The target is a KTSC domain-containing protein.

Target sequence: MNKINVHSSMLATVGYDSQDRYLEVEFVKGGTYAYYNVPENVFQNLLKAKSLGQFMWANIIDHYAYKKIEKKKKSTKK

Starting nanobody, numbered sequentially along the chain: EVQLLESGGGLVQPGGSLRLSCAASGFTFSDHAMSWVRQAPGKGPEWVSGILHDSGLIYYADSVKGRFTISRDNSKNTLYLQMNSLRAEDTAVYYCAKQNKYRDSGGPSYYRGQGTLVTVSS

A model of the two together, with the target as the first chain:
């Protein structure tokens, strides 16, 4: 899944998979969240929004099922 | 059955402060993100702040950053908005909002209370 750097004080990156209707958002503060069953037109409207943060809170957060992503660092063996 | 009751609004001079409260009932408050939405006369709603269920993600509109602070007390089912350095453009009815999941059956996309009026004028 390709991620896009966005110009926002709240969002750092956005990724979308149209096949799975899967949206992934990395916030500047608060970590990365996965959103499920997000229609492609909603993703496109997010990218066009005047304020990506306001769009997220008005149209996405608590509207779609989600999980916080906890990414582990790669382990190095000694 | 969802009930949201905003309070704490009033008339205040520019530069002043107000603290808004929202009492919530009829749902498991600690499971839901909450927002403050304001609406000035003749304008559409603006999401000014939001807070995730565990306070792990917090949002402020650019127009209020550094002046407004959102918080929640899950043990009291209460949402708060501390508003400092108030300006005339902050004049609006302020609503506490609970988002709903999108689904096939009817129902609102979000619930809000009756609102509390904030008037910033000298």
């Amino acid at each position: 899944m390709n991620k896009i750097n966005v110009h926002s004080s709240m969002l750092a990156t956005v990724g979308y998979d149209s096949q799975d209707r899967y949206l992934e958002v990395e916030f500047v503060k608060g970590g990365t969240y996965a959103y499920y069953n997000v229609p492609e037109n909603v993703f496109q409207n997010l990218l066009k929004a005047k304020s990506l943060g306001q769009f997220m809170w008005a149209n996405i957060i608590d509207h779609y099922a989600y999980k916080k992503i906890e990414k582990k660092k790669k382990s190095t063996k000694k | 059955e969802v009930q949201l009751l905003e309070s704490g609004g009033g008339l205040v001079q520019p530069g002043g402060s107000l603290r808004l409260s929202c009492a919530a009932s009829g749902f498991t408050f600690s499971d839901h993100a909450m927002s403050w939405v304001r609406q000035a006369p003749g304008k559409g709603p603006e999401w000014v702040s939001g807070i995730l269920h565990d306070s792990g993600l917090i949002y402020y509109a650019d127009s209020v950053k550094g002046r407004f602070t959102i918080s929640r007390d899950n043990s009291k089912n209460t949402l708060y908005l501390q508003m400092n350095s108030l300006r005339a453009e902050d004049t609006a009815v302020y609503y506490c909002a609970k988002q709903n999941k999108y689904r096939d059956s009817g129902g609102p996309s979000y619930y809000r209370g009756q609102g509390t009026l904030v008037t910033v004028s000298s």

All structures and binding effects here are computed predictions, not laboratory measurements.

Design 1 makes the replacements H32→Y in CDR1 and Q99→N in CDR3. H32 only grazes target D62, while Q99 lies against target D62 and H63 and hydrogen-bonds to H63 and the backbone of W57 and A58. Where these replacements are made, predicted affinity is roughly preserved. The shorter N99 bonds to the target backbone at W57 and I61, but loses the H63 bond and the D62 packing, perhaps an even trade. The starting nanobody remains the parent sequence.

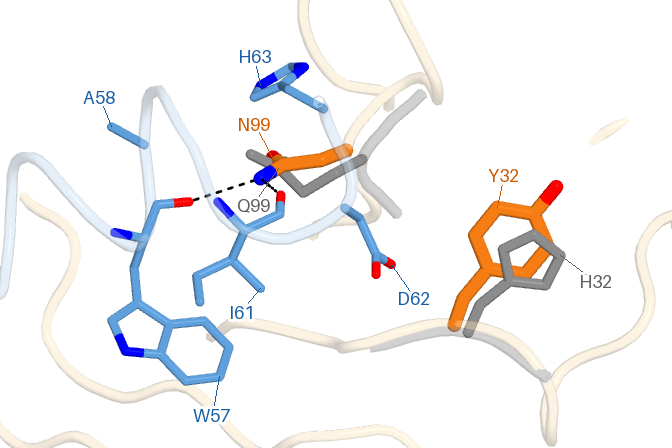
Q99→N and H32→Y, with old side chains gray, new ones orange, and target W57, A58, I61, D62 and H63 blue. The close-ups each come from a single predicted structure, whose polar contacts are dashed; the description keeps to bonds found in a majority of the models.

Design 2 repeats H32→Y and Q99→N and adds K101→Q in CDR3, where K101 only brushes target D62 and H63. The trio leaves the nanobody a stronger predicted binder. Q101 forms a backbone-to-backbone hydrogen bond with target D62 and rests on H63 and Y64, and N99 now engages both D62 and H63. Only K101→Q separates this from design 1, so it makes the difference in this background, possibly because a neutral amide lets the loop settle closer. All three replacements enter the parent sequence.

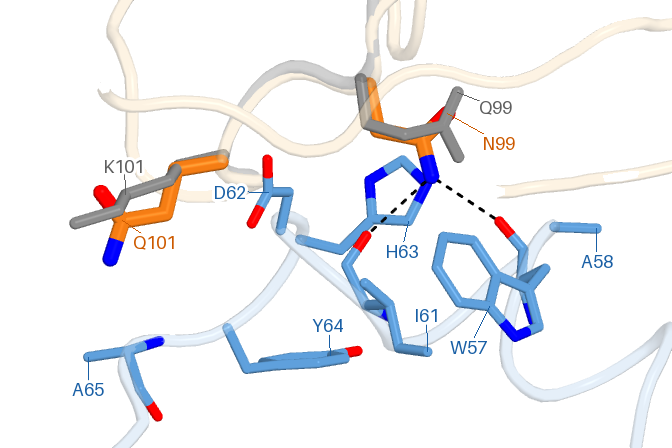
Q99→N and K101→Q with target W57, I61, D62, H63 and Y64.

Design 3 tries N100→D, R103→P and D104→S in CDR3. The N100 backbone bonds to target H63, R103 grazes target N37, and D104 has no lasting contact. Summary for these replacements: a predicted setback. D100 keeps the backbone bond, S104 stays free, and P103 meets target H63 and Y64. However, binder Q101 and Y102 stop packing against H63, and Q101 loses its bond to target D62. The rigid proline may gain its contacts at its neighbours' expense.

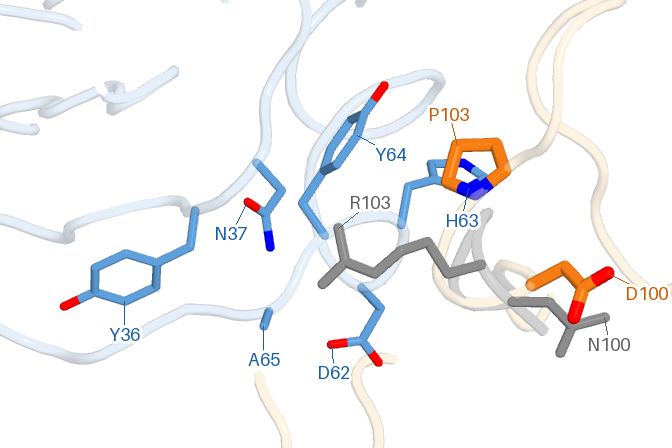
N100→D and R103→P with target N37, D62, H63 and Y64.

Design 4 makes only N100→D and R103→P on the same parent sequence, again changing the residues beside target H63 and N37. Where this pair is introduced, modelled affinity slips. P103 again lies on target H63 and Y64, and binder P108 gains contacts with target N59 and H63, but binder Q101 and Y102 both lose packing. The loss therefore does not require D104→S, and a rearranged loop is the likely cause.

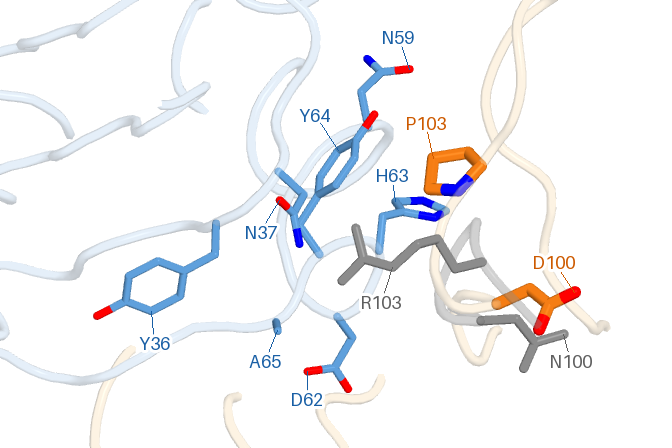
N100→D and R103→P with target N37, N59, H63 and Y64.

Design 5 combines H53→I and L57→W in CDR2 with Y102→S in CDR3. H53 skims target Y66, and L57 nestles against target M10, F27 and W57. Y102 covers target H63 and Y64 and bonds to the backbone of N59 and H63. These replacements leave a far weaker binder in the prediction, with no reliable placement on the target. Crowding the leucine's hydrophobic site and removing the tyrosine ring are both plausible causes.

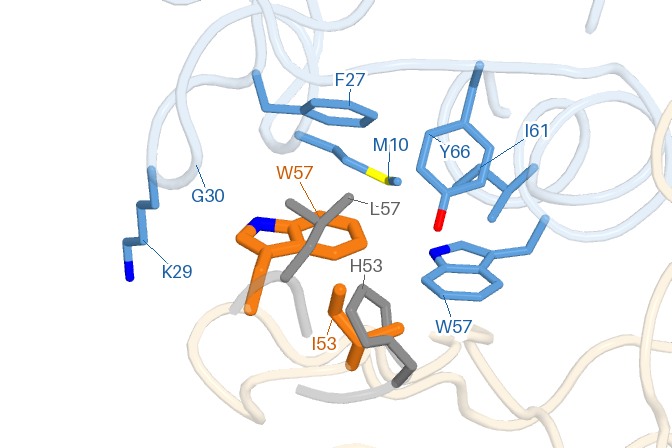
L57→W and H53→I with target M10, F27, W57 and Y66.

Design 6 makes N100→S and Q101→K. The N100 backbone bonds to target H63, while Q101 pairs with the backbone of target D62 and touches H63 and Y64. Summary for the pair: a large computed setback. Neither new residue holds a steady contact, and binder N99 and Y102 also lose contacts with target H63. This agrees with the earlier preference for glutamine over lysine at 101, though serine may contribute.

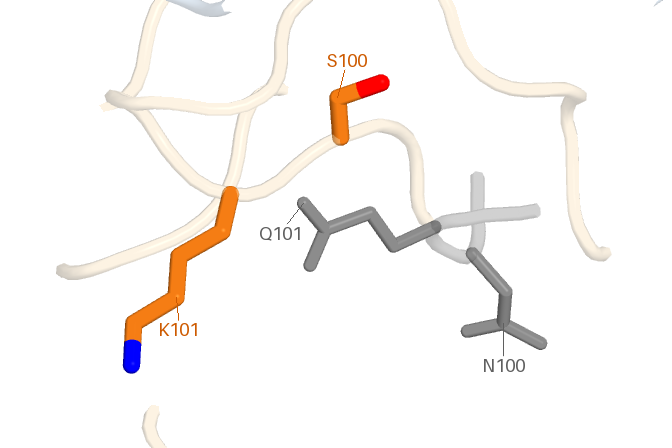
Q101→K and N100→S, with the parent binder laid onto the new pose.

Design 7 introduces S35→E in CDR1 and L57→D in CDR2. S35 scarcely reaches target W57, and L57 sits on target M10, F27 and W57. Where both acids are placed, expected affinity falls steeply. No dependable bound arrangement emerges. Burying carboxylates against nonpolar side chains probably costs too much lost hydration.

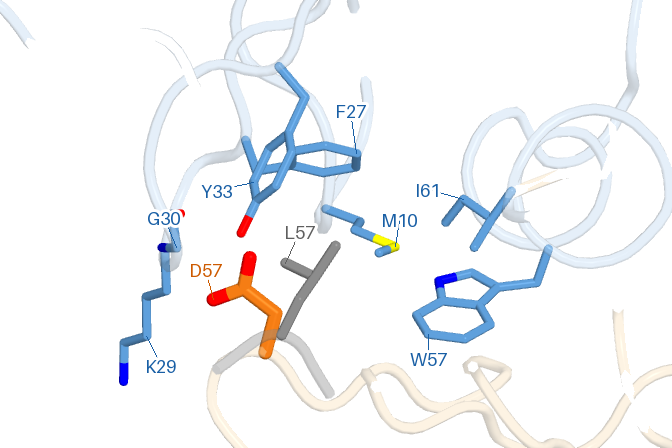
L57→D, laid onto the parent pose, with target M10, F27, Y33 and W57.

Design 8 makes S35→I and, in CDR3, P108→N. S35 has only its faint contact with target W57, and P108 has no steady partner. The pair leaves the nanobody a stronger binder in the model. I35 now presses against target W57, while N108 stays free and binder W47 loses a backbone bond to target Q54. A branched hydrocarbon meeting the indole is the likelier source of the gain, although the replacements are not separated. Both join the parent sequence.

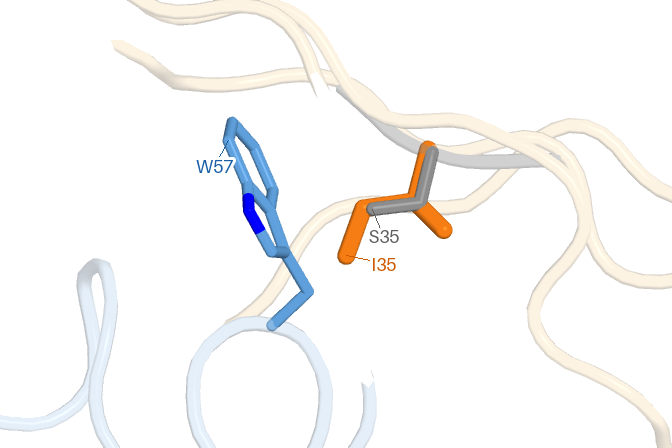
S35→I beside target W57.

Design 9 tries Y32→S and I35→S in CDR1. Y32 brushes target D62, and I35 rests on target W57. Summary for the two serines: a predicted setback. S32 still brushes D62 and binder A33 gains packing there, but S35 hardly reaches the tryptophan. This supports a role for isoleucine at 35 without excluding an effect at 32.

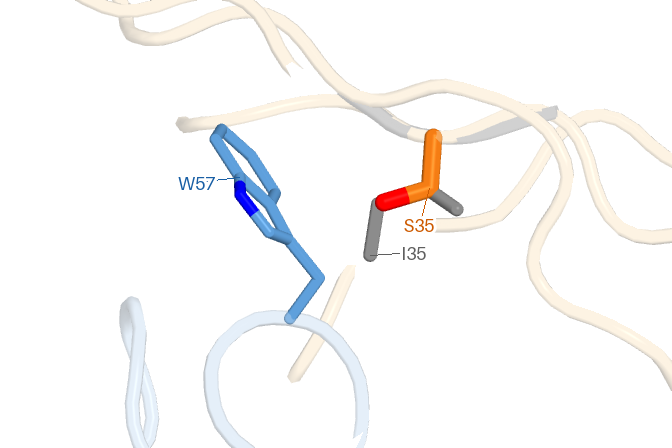
I35→S beside target W57.

Design 10 changes each CDR with I35→F, L52→W and N99→M. I35 contacts target W57, L52 contacts target Y33, and N99 hydrogen-bonds to target H63 and the backbone of W57 and I61. Where the three are made, computed affinity drops sharply. The model cannot place the binder with confidence. The larger rings may not fit, and methionine cannot reproduce the amide's hydrogen bonds.

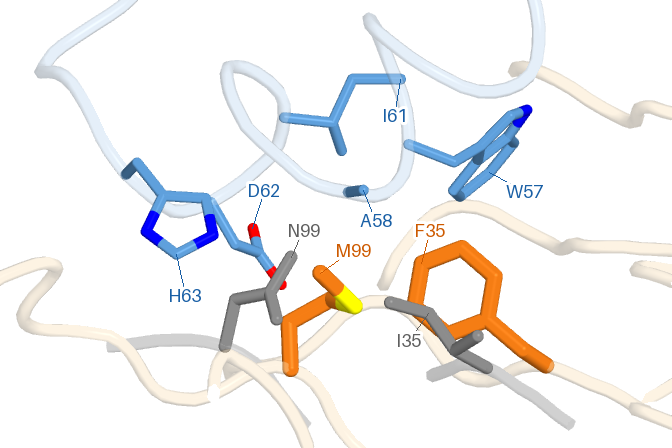
N99→M and I35→F with target W57, I61, D62 and H63.

Design 11 makes A33→L in CDR1 and G50→H in CDR2. The A33 backbone bonds to target D62, and G50 lies just within reach of target W57. These replacements leave a much weaker predicted binder. Its position is too uncertain to assign contacts, but small residues here may provide the room that target W57 and D62 need.

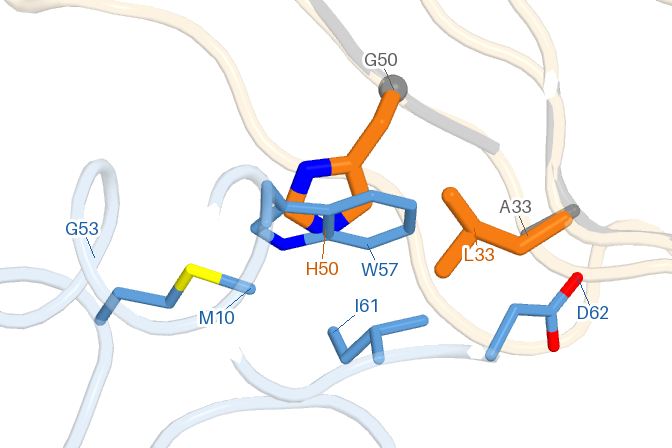
A33→L and G50→H, laid onto the parent pose, with target M10, W57, I61 and D62.

Design 12 combines A33→R and M34→F in CDR1 with Y59→H in CDR2. A33 has its backbone bond to target D62, M34 grazes target W57, and Y59 spans target M10, G53, Q54 and W57. Summary for the set: a large modelled setback. No trustworthy complex results. Bulk at 33 is again suspect, as is a smaller, more polar ring at 59, but the three effects cannot be separated.

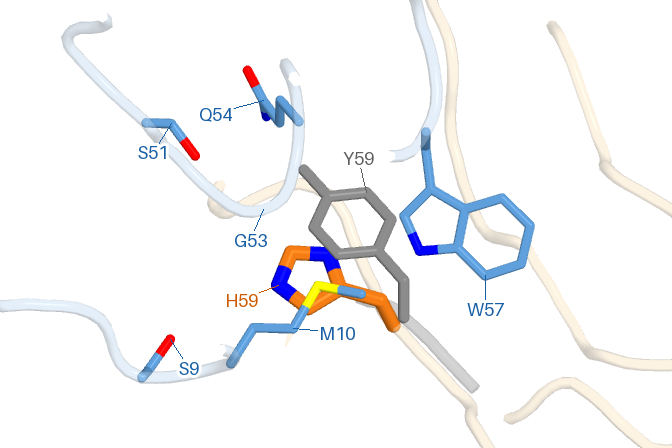
Y59→H with target M10, G53, Q54 and W57.

Design 13 makes Y59→T and Y102→H. Y59 lies across target M10 and the helix bearing G53, Q54 and W57, while Y102 holds target H63 and Y64. Where both tyrosines are replaced, predicted affinity plunges. T59 touches target M10, F27 and W57 and hydrogen-bonds to W57, but gives up G53 and Q54. H102 has no lasting contact, and binder K65 loses its bond to target S9. The new contacts apparently cannot replace the broad coverage of the two tyrosines.

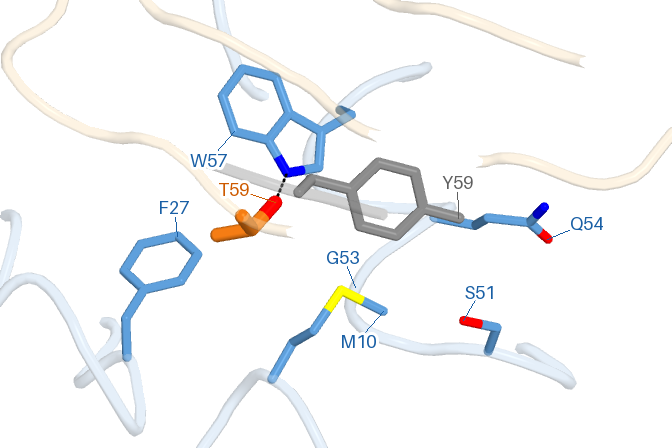
Y59→T with target M10, F27, G53, Q54 and W57.

Design 14 tries I58→V in CDR2 and S109→D in CDR3. I58 only skims target M10 and W57, and S109 skims target H63. The pair leaves the nanobody a far weaker binder by prediction. Both new residues keep the same faint contacts, so the contacts do not explain the loss.

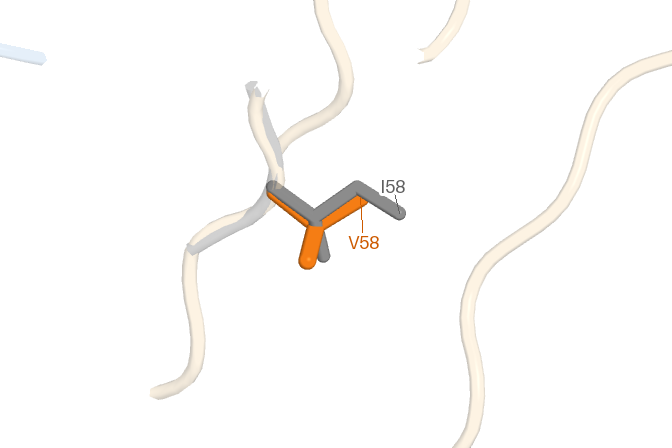
A close-up of I58→V in the binder.

Design 15 makes L52→G and N100→D. L52 leans on target Y33, and the N100 backbone bonds to target H63. Summary for these two: a large predicted setback. The binder finds no convincing placement. Glycine removes a hydrophobic contact and may loosen CDR2, making it the likelier cause, since D100 retains the backbone bond in designs 3 and 4.

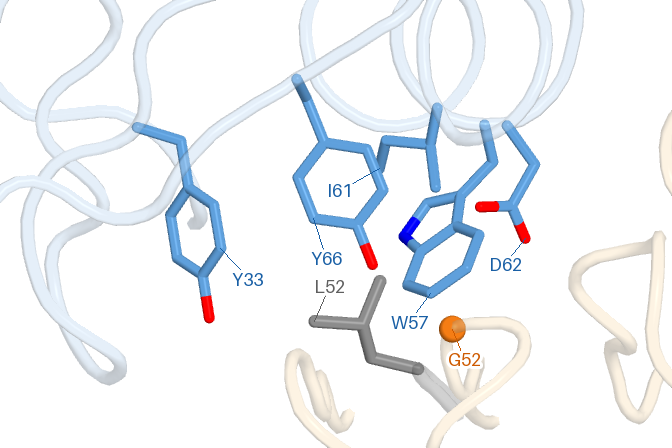
L52→G with target Y33, W57, I61 and Y66.

Design 16 applies N100→D and R103→P to the parent sequence, which now contains I35 and N108. N100 bonds through its backbone to target H63, and R103 has no steady contact. Where the pair is made here, predicted affinity climbs. D100 keeps the bond, while P103, unlike in design 4, stays off the target and costs its neighbours no contacts. No new contact explains the gain, though proline may steady the loop's bound shape. The same replacements can thus have opposite effects in different backgrounds. Both enter the parent sequence.

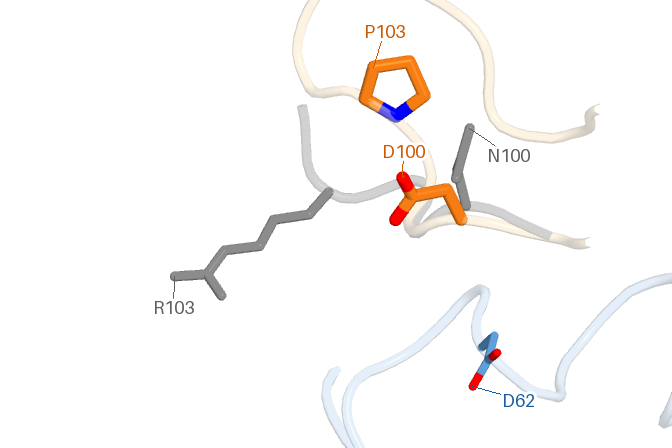
N100→D and R103→P with target D62.

Design 17 combines I35→L, L52→F and D100→G. I35 meets target W57, L52 meets target Y33, and the D100 backbone bonds to target H63. The three leave a much weaker binder in the model. L35 keeps its packing and F52 extends to target W57 and I61, but G100 loses the backbone bond. Hydrogen bonds from binder H53, Q101 and Y102 to target Y66, D62 and N59, respectively, also vanish. A looser CDR3 or a shifted CDR2 may outweigh the added packing.

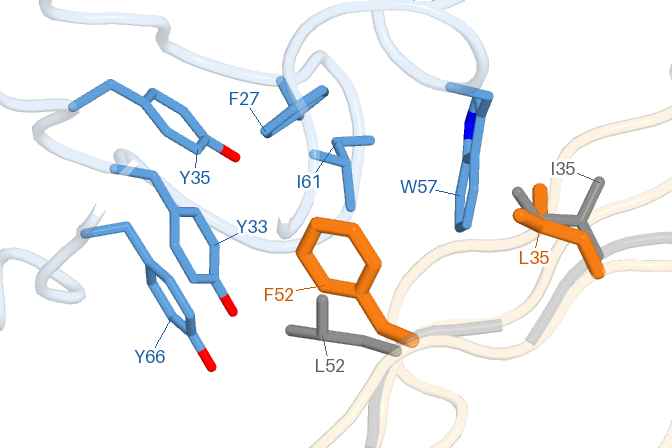
L52→F and I35→L with target Y33, W57, I61 and Y66.

Design 18 makes Y32→L and M34→F in CDR1. Y32 lightly touches target D62, and M34 lightly touches target W57. Summary for the pair: a large computed setback. The contacts are unchanged and offer no explanation. Position 34 usually faces a nanobody's core, so phenylalanine might disturb the support beneath the loop.

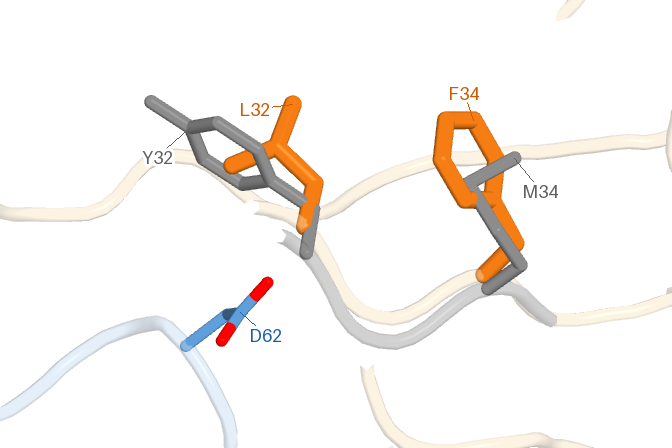
Y32→L and M34→F with target D62.

Design 19 tries Y59→N, N99→Y and Y102→E. Y59 covers target M10 and the helix around W57, N99 bonds to target W57, I61 and H63, and Y102 rests on target H63 and Y64. Where these are made, expected affinity falls far below that of the parent sequence. No bound position is reliable. Removing two aromatic surfaces while forcing a ring into a compact polar site probably disrupts several anchors together.

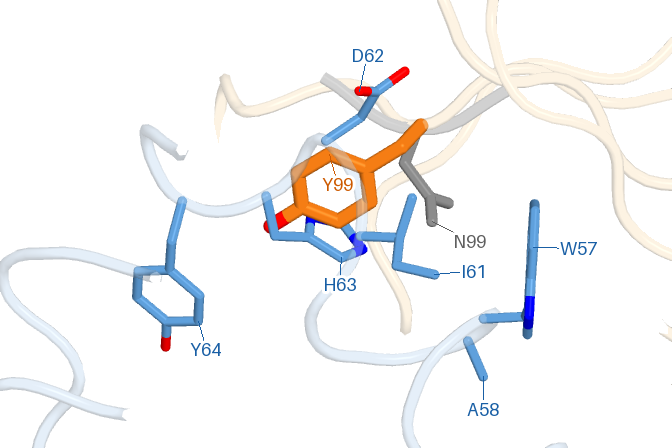
N99→Y, laid onto the parent pose, with target W57, I61, D62 and H63.

The best design overall is design 16, predicted to bind far better than the start and with a confidently modelled interface. It carries H32→Y, S35→I, Q99→N, N100→D, K101→Q, R103→P and P108→N.

Final sequence: EVQLLESGGGLVQPGGSLRLSCAASGFTFSDYAMIWVRQAPGKGPEWVSGILHDSGLIYYADSVKGRFTISRDNSKNTLYLQMNSLRAEDTAVYYCAKNDQYPDSGGNSYYRGQGTLVTVSS

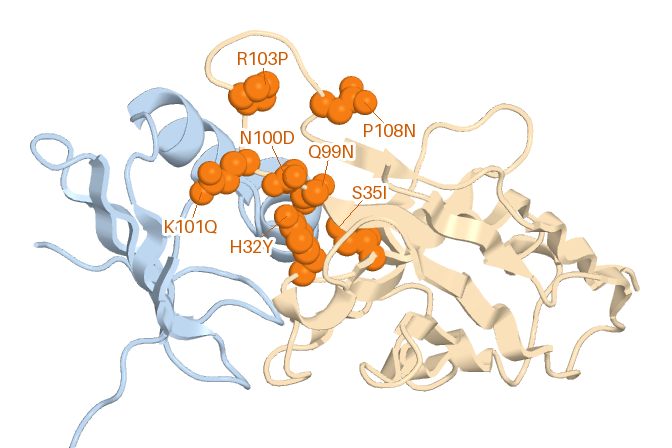
The final complex, with the target pale blue, the binder pale orange, and side chains that differ from the start as orange spheres.

The predictions favor a binder that surrounds target W57 and its nonpolar neighbours with hydrophobic side chains of the right size. Binder I35, W47, L57 and Y59 all meet that tryptophan, with L57 also covering target M10 and F27, and the two aromatics lying along the target helix. Beside them, a medium-sized leucine at 52 suits target Y33. Binder H53 and K65 add hydrogen bonds to target Y66 and S9.

Along the target loop from I61 to Y64, the predictions favor hydrogen bonding and a well-placed backbone. In the binder this means a short amide at 99, glutamine rather than lysine at 101, and a tyrosine at 102 over target H63 and Y64, with backbone bonds from A33, D100, Q101 and Y102. D100 and P103 help as a pair only in the background containing I35 and N108.

The predictions disfavor acids at binder positions 35 and 57, bulk at 33, 50 and 99, large rings at 34, 35, 52 and 57, glycine at 52 or 100, and loss of the tyrosines at 59 and 102. These warnings come from combined replacements, so each is tentative alone. Even lightly contacting positions, such as 58 and 109, cannot be assumed free to change.